The binder covers an exposed strand edge, a neighbouring stretch of sheet and the surrounding loops of a DUF971 domain-containing protein from Myxococcota. All structures here are computed, and each effect reflects how a predicted interface is rated, with nothing measured.

Target sequence: MSETIQPVEIHAPQGAQRLEIVWEDGVRAGYSHRVLRGFCPCAKCQGHQGPIQWLEYIEAYPPEKLLIDEIFEVGSYAIGFKFSDGHSTGIYRYGLLRALTGLEGRSFEQLRTVSFER

The starting design is a 94-residue minibinder: DIYLNPNSREARERRRRYLQQGNPEYMAETVYDMMDMYRKGGGDLAKYPATRQDVRDVLEAFQRMSPAKKRAVAAMLPGYTPADIERFLERALQ

Predicted complex (target, then binder):
């Protein structure tokens, strides 16, 4: 896994309820707001140790609690989101974001079975 | 719509502004993330995703925080005093 994979463009269209990333290797990917929020890596969500796992309580969120109100850069290696549920503590290293590619549209049962390294 | 080009000069300035706001929760998450990278890289900068400039920016922002805010950050990082956090950031910068 290259920890140096970089996005060249990050876009959150208001109406689409998805984040779009163009990666430097030419991959173009979409990420649902629910998947991003449900794999939030922050210590409040995941504790200080262990893999990043699906947060089951996010399954019950209505779409209006999953809006992305703000995206902010964290160093040269990550971004954070301010979600409409008030949560803003996640630091999504670009390697994590890239690893989330392909999860858009997965069922909750499928999401419960995957995990990611910090 | 929200749109970012993370490689722009504007993105670098935005990153600095967020750090300089002095939010203890954001700082604690950032420091914890750097500690995790440093540990996993065995102290080898070639294995970090964060750059030396990223570490310098965090150190400078932490140093500018009030003593009360520094203590709030440390409270979110069990086992670390404000002095321990500063020493870690200085070491990671070297």
């Amino acid at each position: 896994m290259s920890e140096t994979i970089q996005p060249v463009e990050i876009h959150a269209p208001q109406g689409a309820q998805r984040l779009e990333i163009v990666w430097e290797d030419g991959v173009r990917a979409g990420y649902s707001h629910r998947v991003l929020r449900g794999f939030c890596p922050c210590a409040k969500c995941q504790g200080h140790q262990g893999p990043i796992q699906w947060l089951e309580y996010i399954e019950a969120y209505p779409p209006e609690k999953l809006l992305i109100d703000e995206i902010f850069e964290v160093g040269s290696y990550a971004i954070g989101f301010k979600f409409s549920d008030g949560h803003s503590t996640g630091i999504y290293r670009y390697g994590l974001l890239r690893a989330l590619t392909g999860l858009e549209g997965r069922s909750f049962e499928q999401l419960r079975t995957v995990s990611f390294e910090r | 719509d929200i749109y970012l080009n993370p490689n722009s000069r504007e993105a670098r300035e935005r990153r600095r502004r967020y750090l300089q706001q002095g939010n203890p929760e954001y700082m604690a998450e950032t420091v914890y993330d750097m500690m995790d990278m440093y540990r996993k890289g065995g102290g080898d900068l070639a294995k970090y995703p964060a750059t030396r400039q990223d570490v310098r920016d965090v150190l400078e922002a932490f140093q500018r925080m009030s003593p009360a805010k520094k203590r709030a950050v440390a409270a979110m990082l069990p086992g670390y005093t404000p002095a321990d956090i500063e020493r870690f950031l200085e070491r990671a910068l070297q």

The binder's N-terminal strand pairs with target I10 and A12. Its first helix lies along target F72 to G75, its second reaches target H48, T89 and R93, and its third meets target G75 to Y77. Each mutant is made from the parent sequence, meaning the best design so far, and compared with it.

## Mutant 1: L4R, K40Y, D54Y

Together, L4R, K40Y and D54Y are predicted to be strongly deleterious. In the parent sequence, L4 rests on target I71 and E73, K40 sits near the like charge of target R93, and D54 hydrogen-bonds to target S76. The mutant cannot be placed reliably, so its contacts are unknown and no single mutation can be blamed.

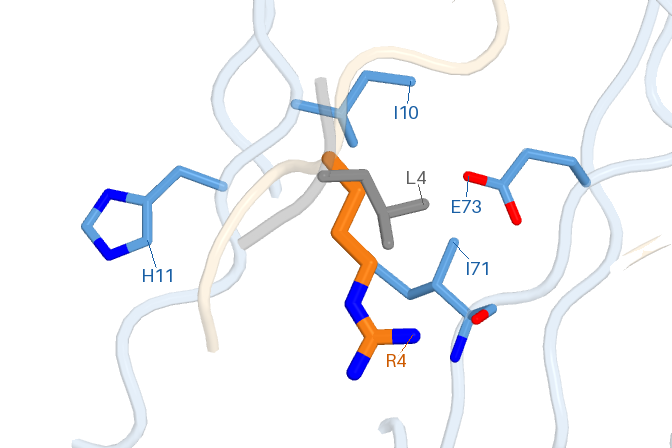
L4R overlaid on the parent pose near target I10, H11, I71 and E73, with the old side chain gray, the new one orange and target residues blue. In every panel, a dashed line is a polar contact in that particular model; the discussion ignores those that don't recur across predictions.

## Mutant 2: R14L, E29R, D33E

With R14L, E29R and D33E, the modelled interaction gets much weaker. R14 and D33 originally form salt bridges with target E73 and R93 respectively, while E29 fits against target C42 and T89. Disturbed charge pairing is plausible, but there is no dependable bound structure to check.

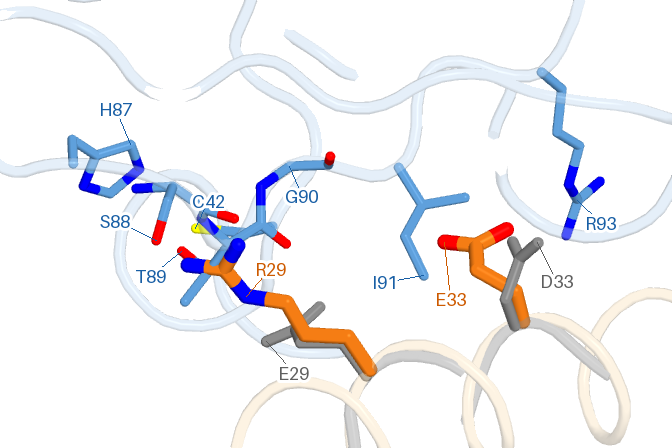
E29R and D33E overlaid on the parent pose near target C42, T89, I91 and R93.

## Mutant 3: E25Y

E25Y, in the second helix, is predicted to be neutral and is not kept. Tyrosine gives up the salt bridge to target K44 and only grazes target T89, suggesting that this ion pair contributes little.

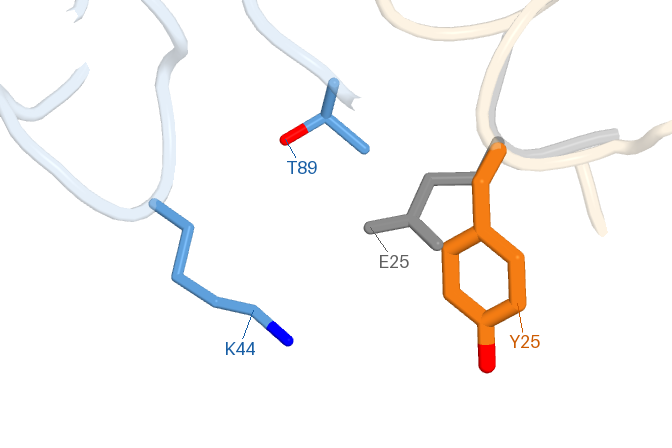
E25Y beside target K44 and T89.

## Mutant 4: Y18N, A46H

Y18N and A46H leave the modelled interaction about the same, and the parent sequence stays. Asparagine loses most of the ring's packing on target F72, while binder loop position 46 makes no lasting contact in either form. Y18 appears dispensable in this background.

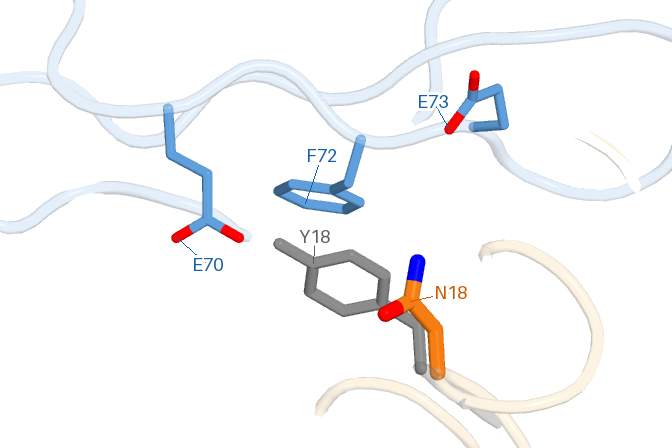
Y18N near target E70, F72 and E73.

## Mutant 5: D1G

The D1G mutant is expected to be a much stronger binder and becomes the parent sequence. The terminal aspartate hydrogen-bonds to target H11 and Q14, whereas glycine hardly engages, so local contacts do not explain the gain. The helices may settle better: binder R14 gains packing on target E73, Y18 reaches target V74, and Y26 trades packing on target F72 and V74 for a hydrogen bond to target S88.

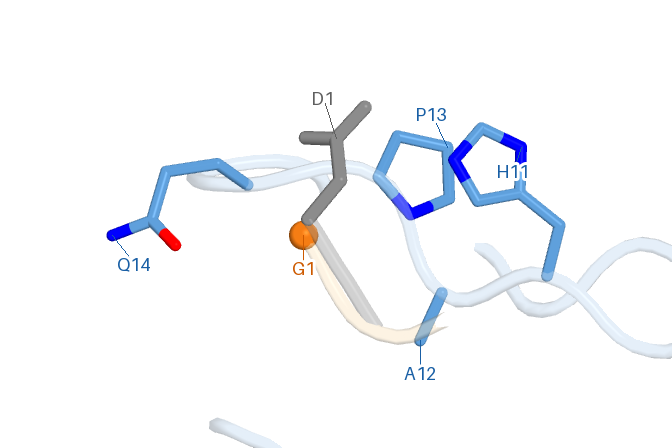
D1G alongside target H11, A12, P13 and Q14.

## Mutant 6: I2A

I2A makes the modelled interaction much weaker. This strand residue keeps its backbone hydrogen bond to target A12, but alanine cannot reach target E70 and I71 as isoleucine does. Strand pairing apparently needs the support of side-chain packing.

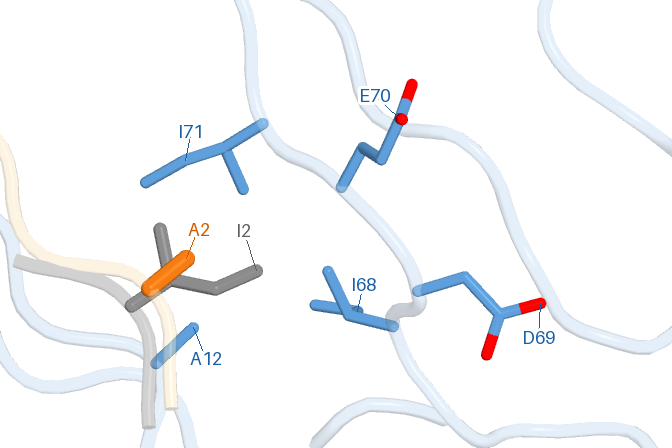
I2A facing target A12, E70 and I71.

## Mutant 7: P6Y

P6Y, in the loop after the strand, is predicted to be highly deleterious. Proline lies against target P7 and V8; tyrosine contacts target P7 and Y94 and hydrogen-bonds to target Q6 and S76. Meanwhile, binder R14 loses its salt bridge to target E73, and D54 its packing on target Y77. The bulky ring may make its new contacts by displacing more useful ones.

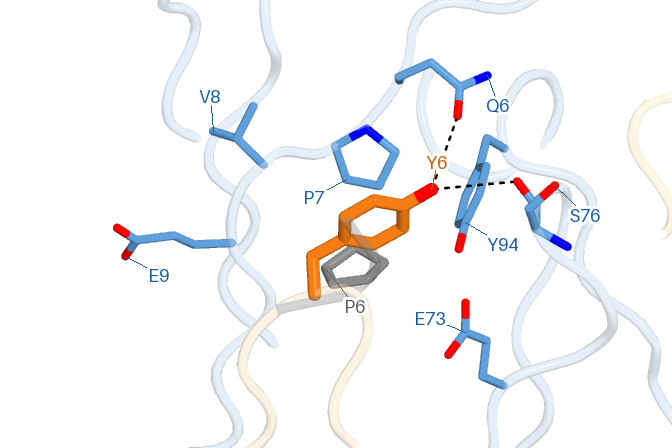
P6Y among target Q6, P7, V8, S76 and Y94.

## Mutant 8: Y3I

A weaker binder is expected from Y3I. Both side chains lie against target E9 and H11, so the contacts offer no clear reason. A flat ring may cover this face of the strand better than a branched side chain.

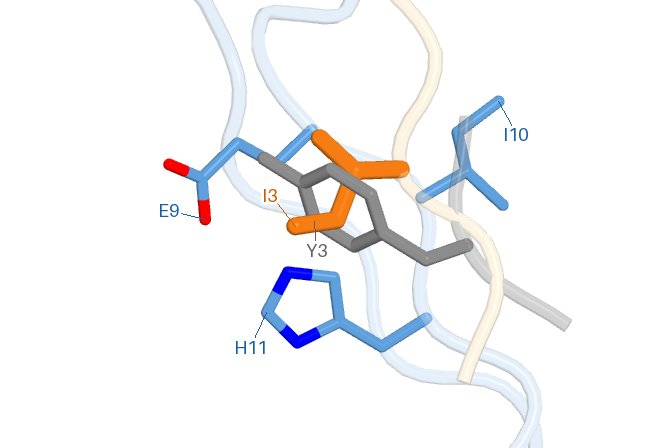
Y3I across from target E9, I10 and H11.

## Mutant 9: I2Y, R15T

Combining I2Y with R15T greatly weakens the modelled interaction. Y2 retains the backbone pairing and contact with target I71 but loses target E70. In the first helix, T15 bonds to the backbone of target E73 but no longer reaches target G75 and S76, and binder R14 loses its salt bridge. Either mutation could be responsible.

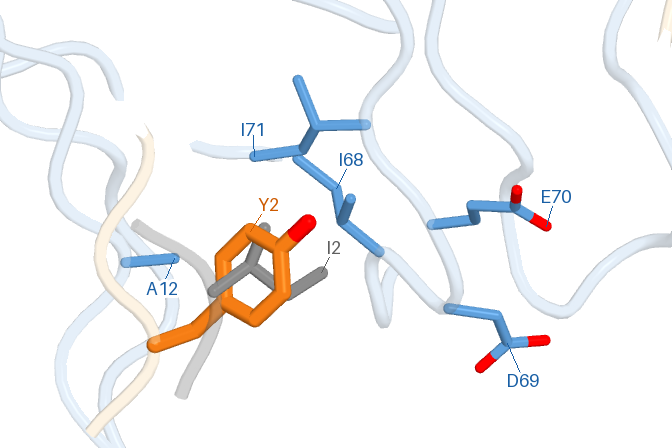
I2Y near target A12, E70 and I71.

## Mutant 10: N7R, Y32L

The pair N7R and Y32L is predicted to be beneficial and is carried forward. Where N7 only brushes the surface, R7 leans on target V8 and forms a salt bridge with target E24. L32 still rests on target H48, without tyrosine's hydrogen bond there or its contact with target R118. Binder Y26 also regains target F72. The two mutations' contributions cannot be separated here.

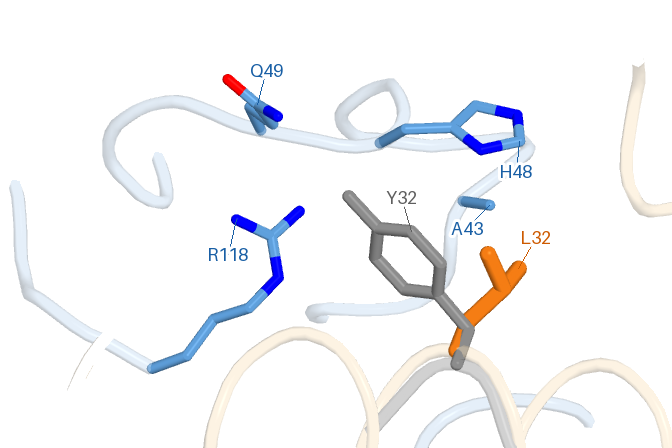
Y32L beside target A43, H48, Q49 and R118.

## Mutant 11: R7N, Q21M, P49G

With R7N, Q21M and P49G, the modelled interaction gets stronger, giving a new parent sequence. Reverting position 7 removes the salt bridge to target E24. M21 lays a hydrophobic side chain on target F72, which glutamine scarcely reaches, and G49 exchanges proline's packing on target Y77 for a backbone hydrogen bond to target S76. Either new contact might outweigh the lost bridge.

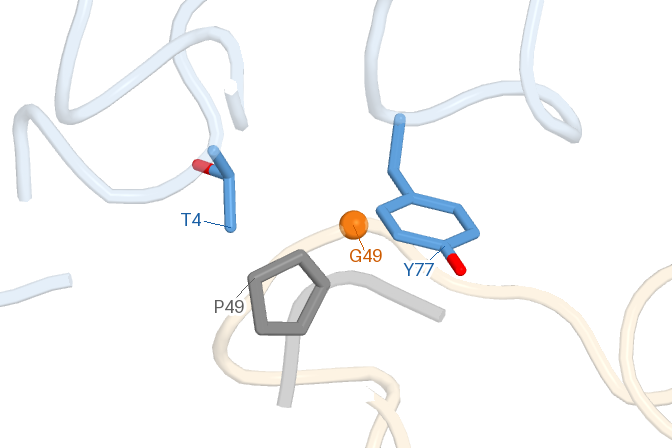
P49G near target T4 and Y77.

## Mutant 12: R15Y, D54V, M76Y

The mutant carrying R15Y, D54V and M76Y is expected to be a far weaker binder. Valine cannot make aspartate's hydrogen bonds to target S76, and Y15 loses arginine's bond to the backbone of target G75. Binder position 76 stays at the fringe, near target H48. Lost polar contacts with the target loop are a likely cause, though none is tested alone.

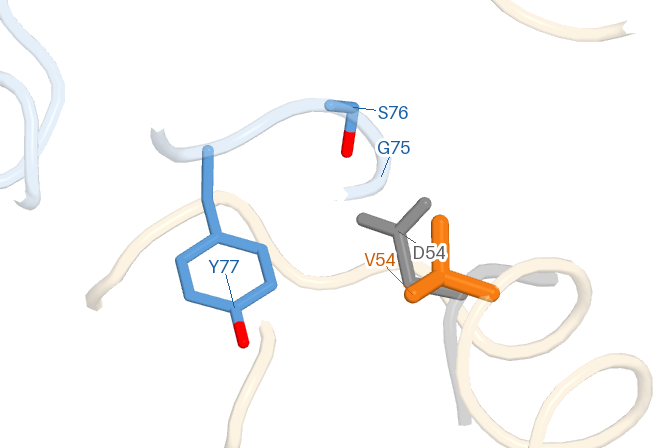
D54V against target G75, S76 and Y77.

## Mutant 13: I2V, M34E

I2V plus M34E is predicted to be strongly deleterious. Like alanine, valine keeps the backbone bond to target A12 but loses packing on target E70 and I71. Binder position 34 only skims target Y77 either way, although a new charge there could disturb the binder's own fold.

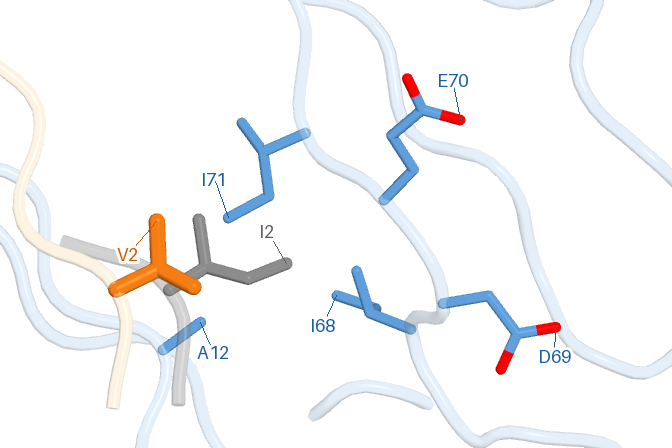
I2V opposite target A12, E70 and I71.

## Mutant 14: L4I, N7H, Y26S

L4I, N7H and Y26S together weaken the modelled interaction. I4 preserves leucine's contacts, and H7 adds a hydrogen bond to the backbone of target P7. S26, however, loses both target F72 and S88, making the missing tyrosine the likeliest explanation.

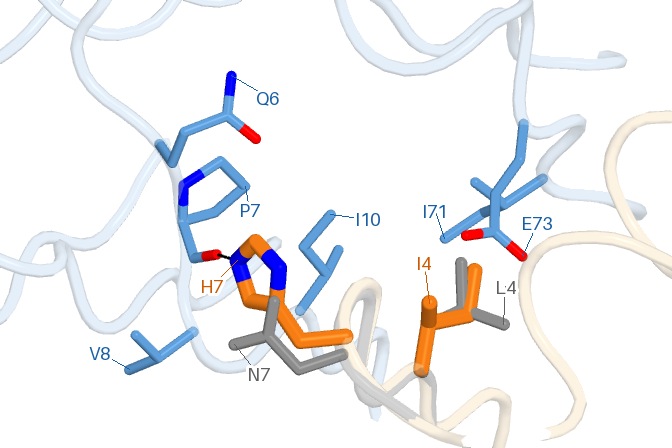
L4I and N7H near target P7, V8, I10, I71 and E73.

## Mutant 15: L4K, L32V

L4K with L32V is expected to give a much weaker binder. Lysine leaves the site on target I71 and E73 for target E9, and the strand slips by one residue, so binder G1 and Y3 now pair with target A12 and I10. A charge may be poorly tolerated in leucine's place. The shorter V32 also loses target H48 and may share the blame.

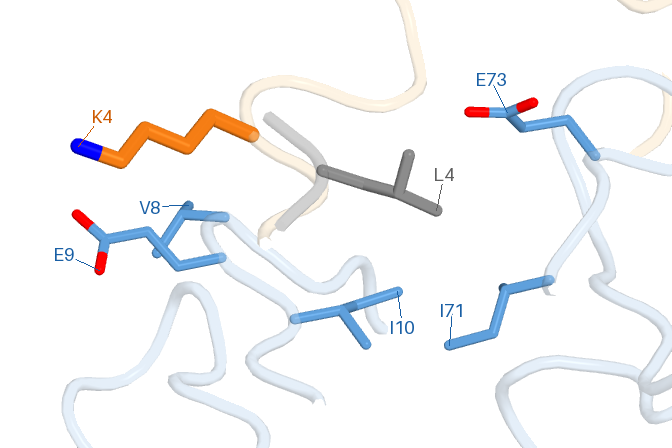
L4K among target E9, I10, I71 and E73.

## Mutant 16: M21E

M21E is predicted to be deleterious. Methionine's contact with target F72 disappears, and glutamate finds no stable replacement. This fits an aromatic surface that prefers a nonpolar neighbour to a carboxylate.

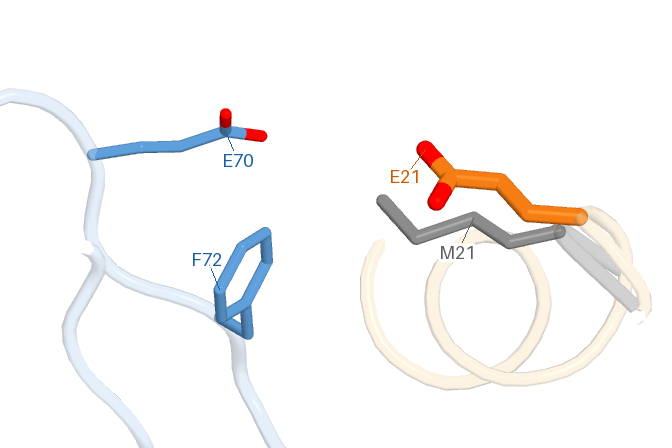
M21E near target E70 and F72.

## Mutant 17: E29I, A50I

After E29I and A50I, the modelled interaction is far weaker. I29 still meets target T89 and I91 but loses target C42 and the hydrogen bond to the backbone of target A43. I50 stays on target Y77, while binder Y18 and M21 both come off target F72. The lost bond or the added loop bulk may shift the binder.

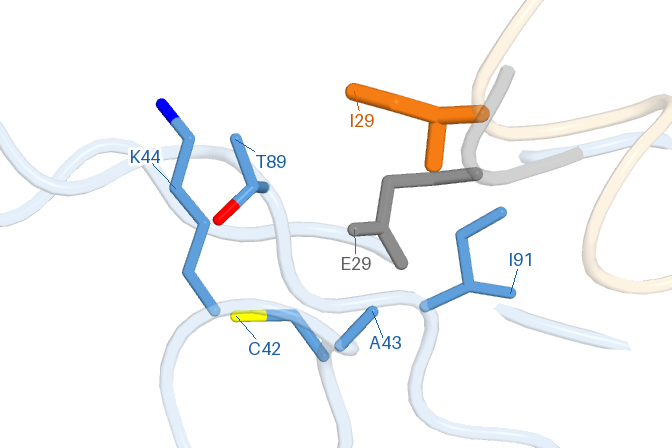
E29I beside target C42, A43, T89 and I91.

## Final design

The best design is mutant 11, which differs from the start by D1G, Q21M, Y32L and P49G and is expected to be a much stronger binder.

Final sequence: GIYLNPNSREARERRRRYLQMGNPEYMAETVLDMMDMYRKGGGDLAKYGATRQDVRDVLEAFQRMSPAKKRAVAAMLPGYTPADIERFLERALQ

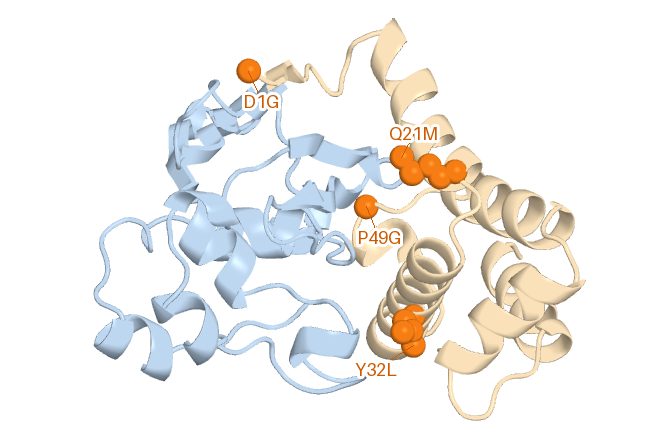
The final complex, with the target pale blue, the binder pale orange and side chains that differ from the start as orange spheres.

## What this target wants from a binder

The predictions favor a binder strand paired with target I10 and A12, with glycine rather than aspartate at position 1, isoleucine at 2 and tyrosine at 3, followed by proline at 6. Single mutations support each choice, as they do methionine over glutamate at 21, against target F72.

Combined mutations suggest, less firmly, a hydrophobic residue at binder position 4 on target I71, tyrosine at 26 between target F72 and S88, leucine at 32 on target H48, and glycine at 49 beside target S76. They also favor keeping the binder's polar anchors: R14 to target E73, R15 and D54 to the target G75–S76 loop, and E29 to the backbone of target A43.

Binder Y18 and E25 appear more tolerant. The predictions argue against shortening position 2, adding bulk at 6, placing charge at 4 or 21, or swapping the polar anchors for hydrophobic side chains.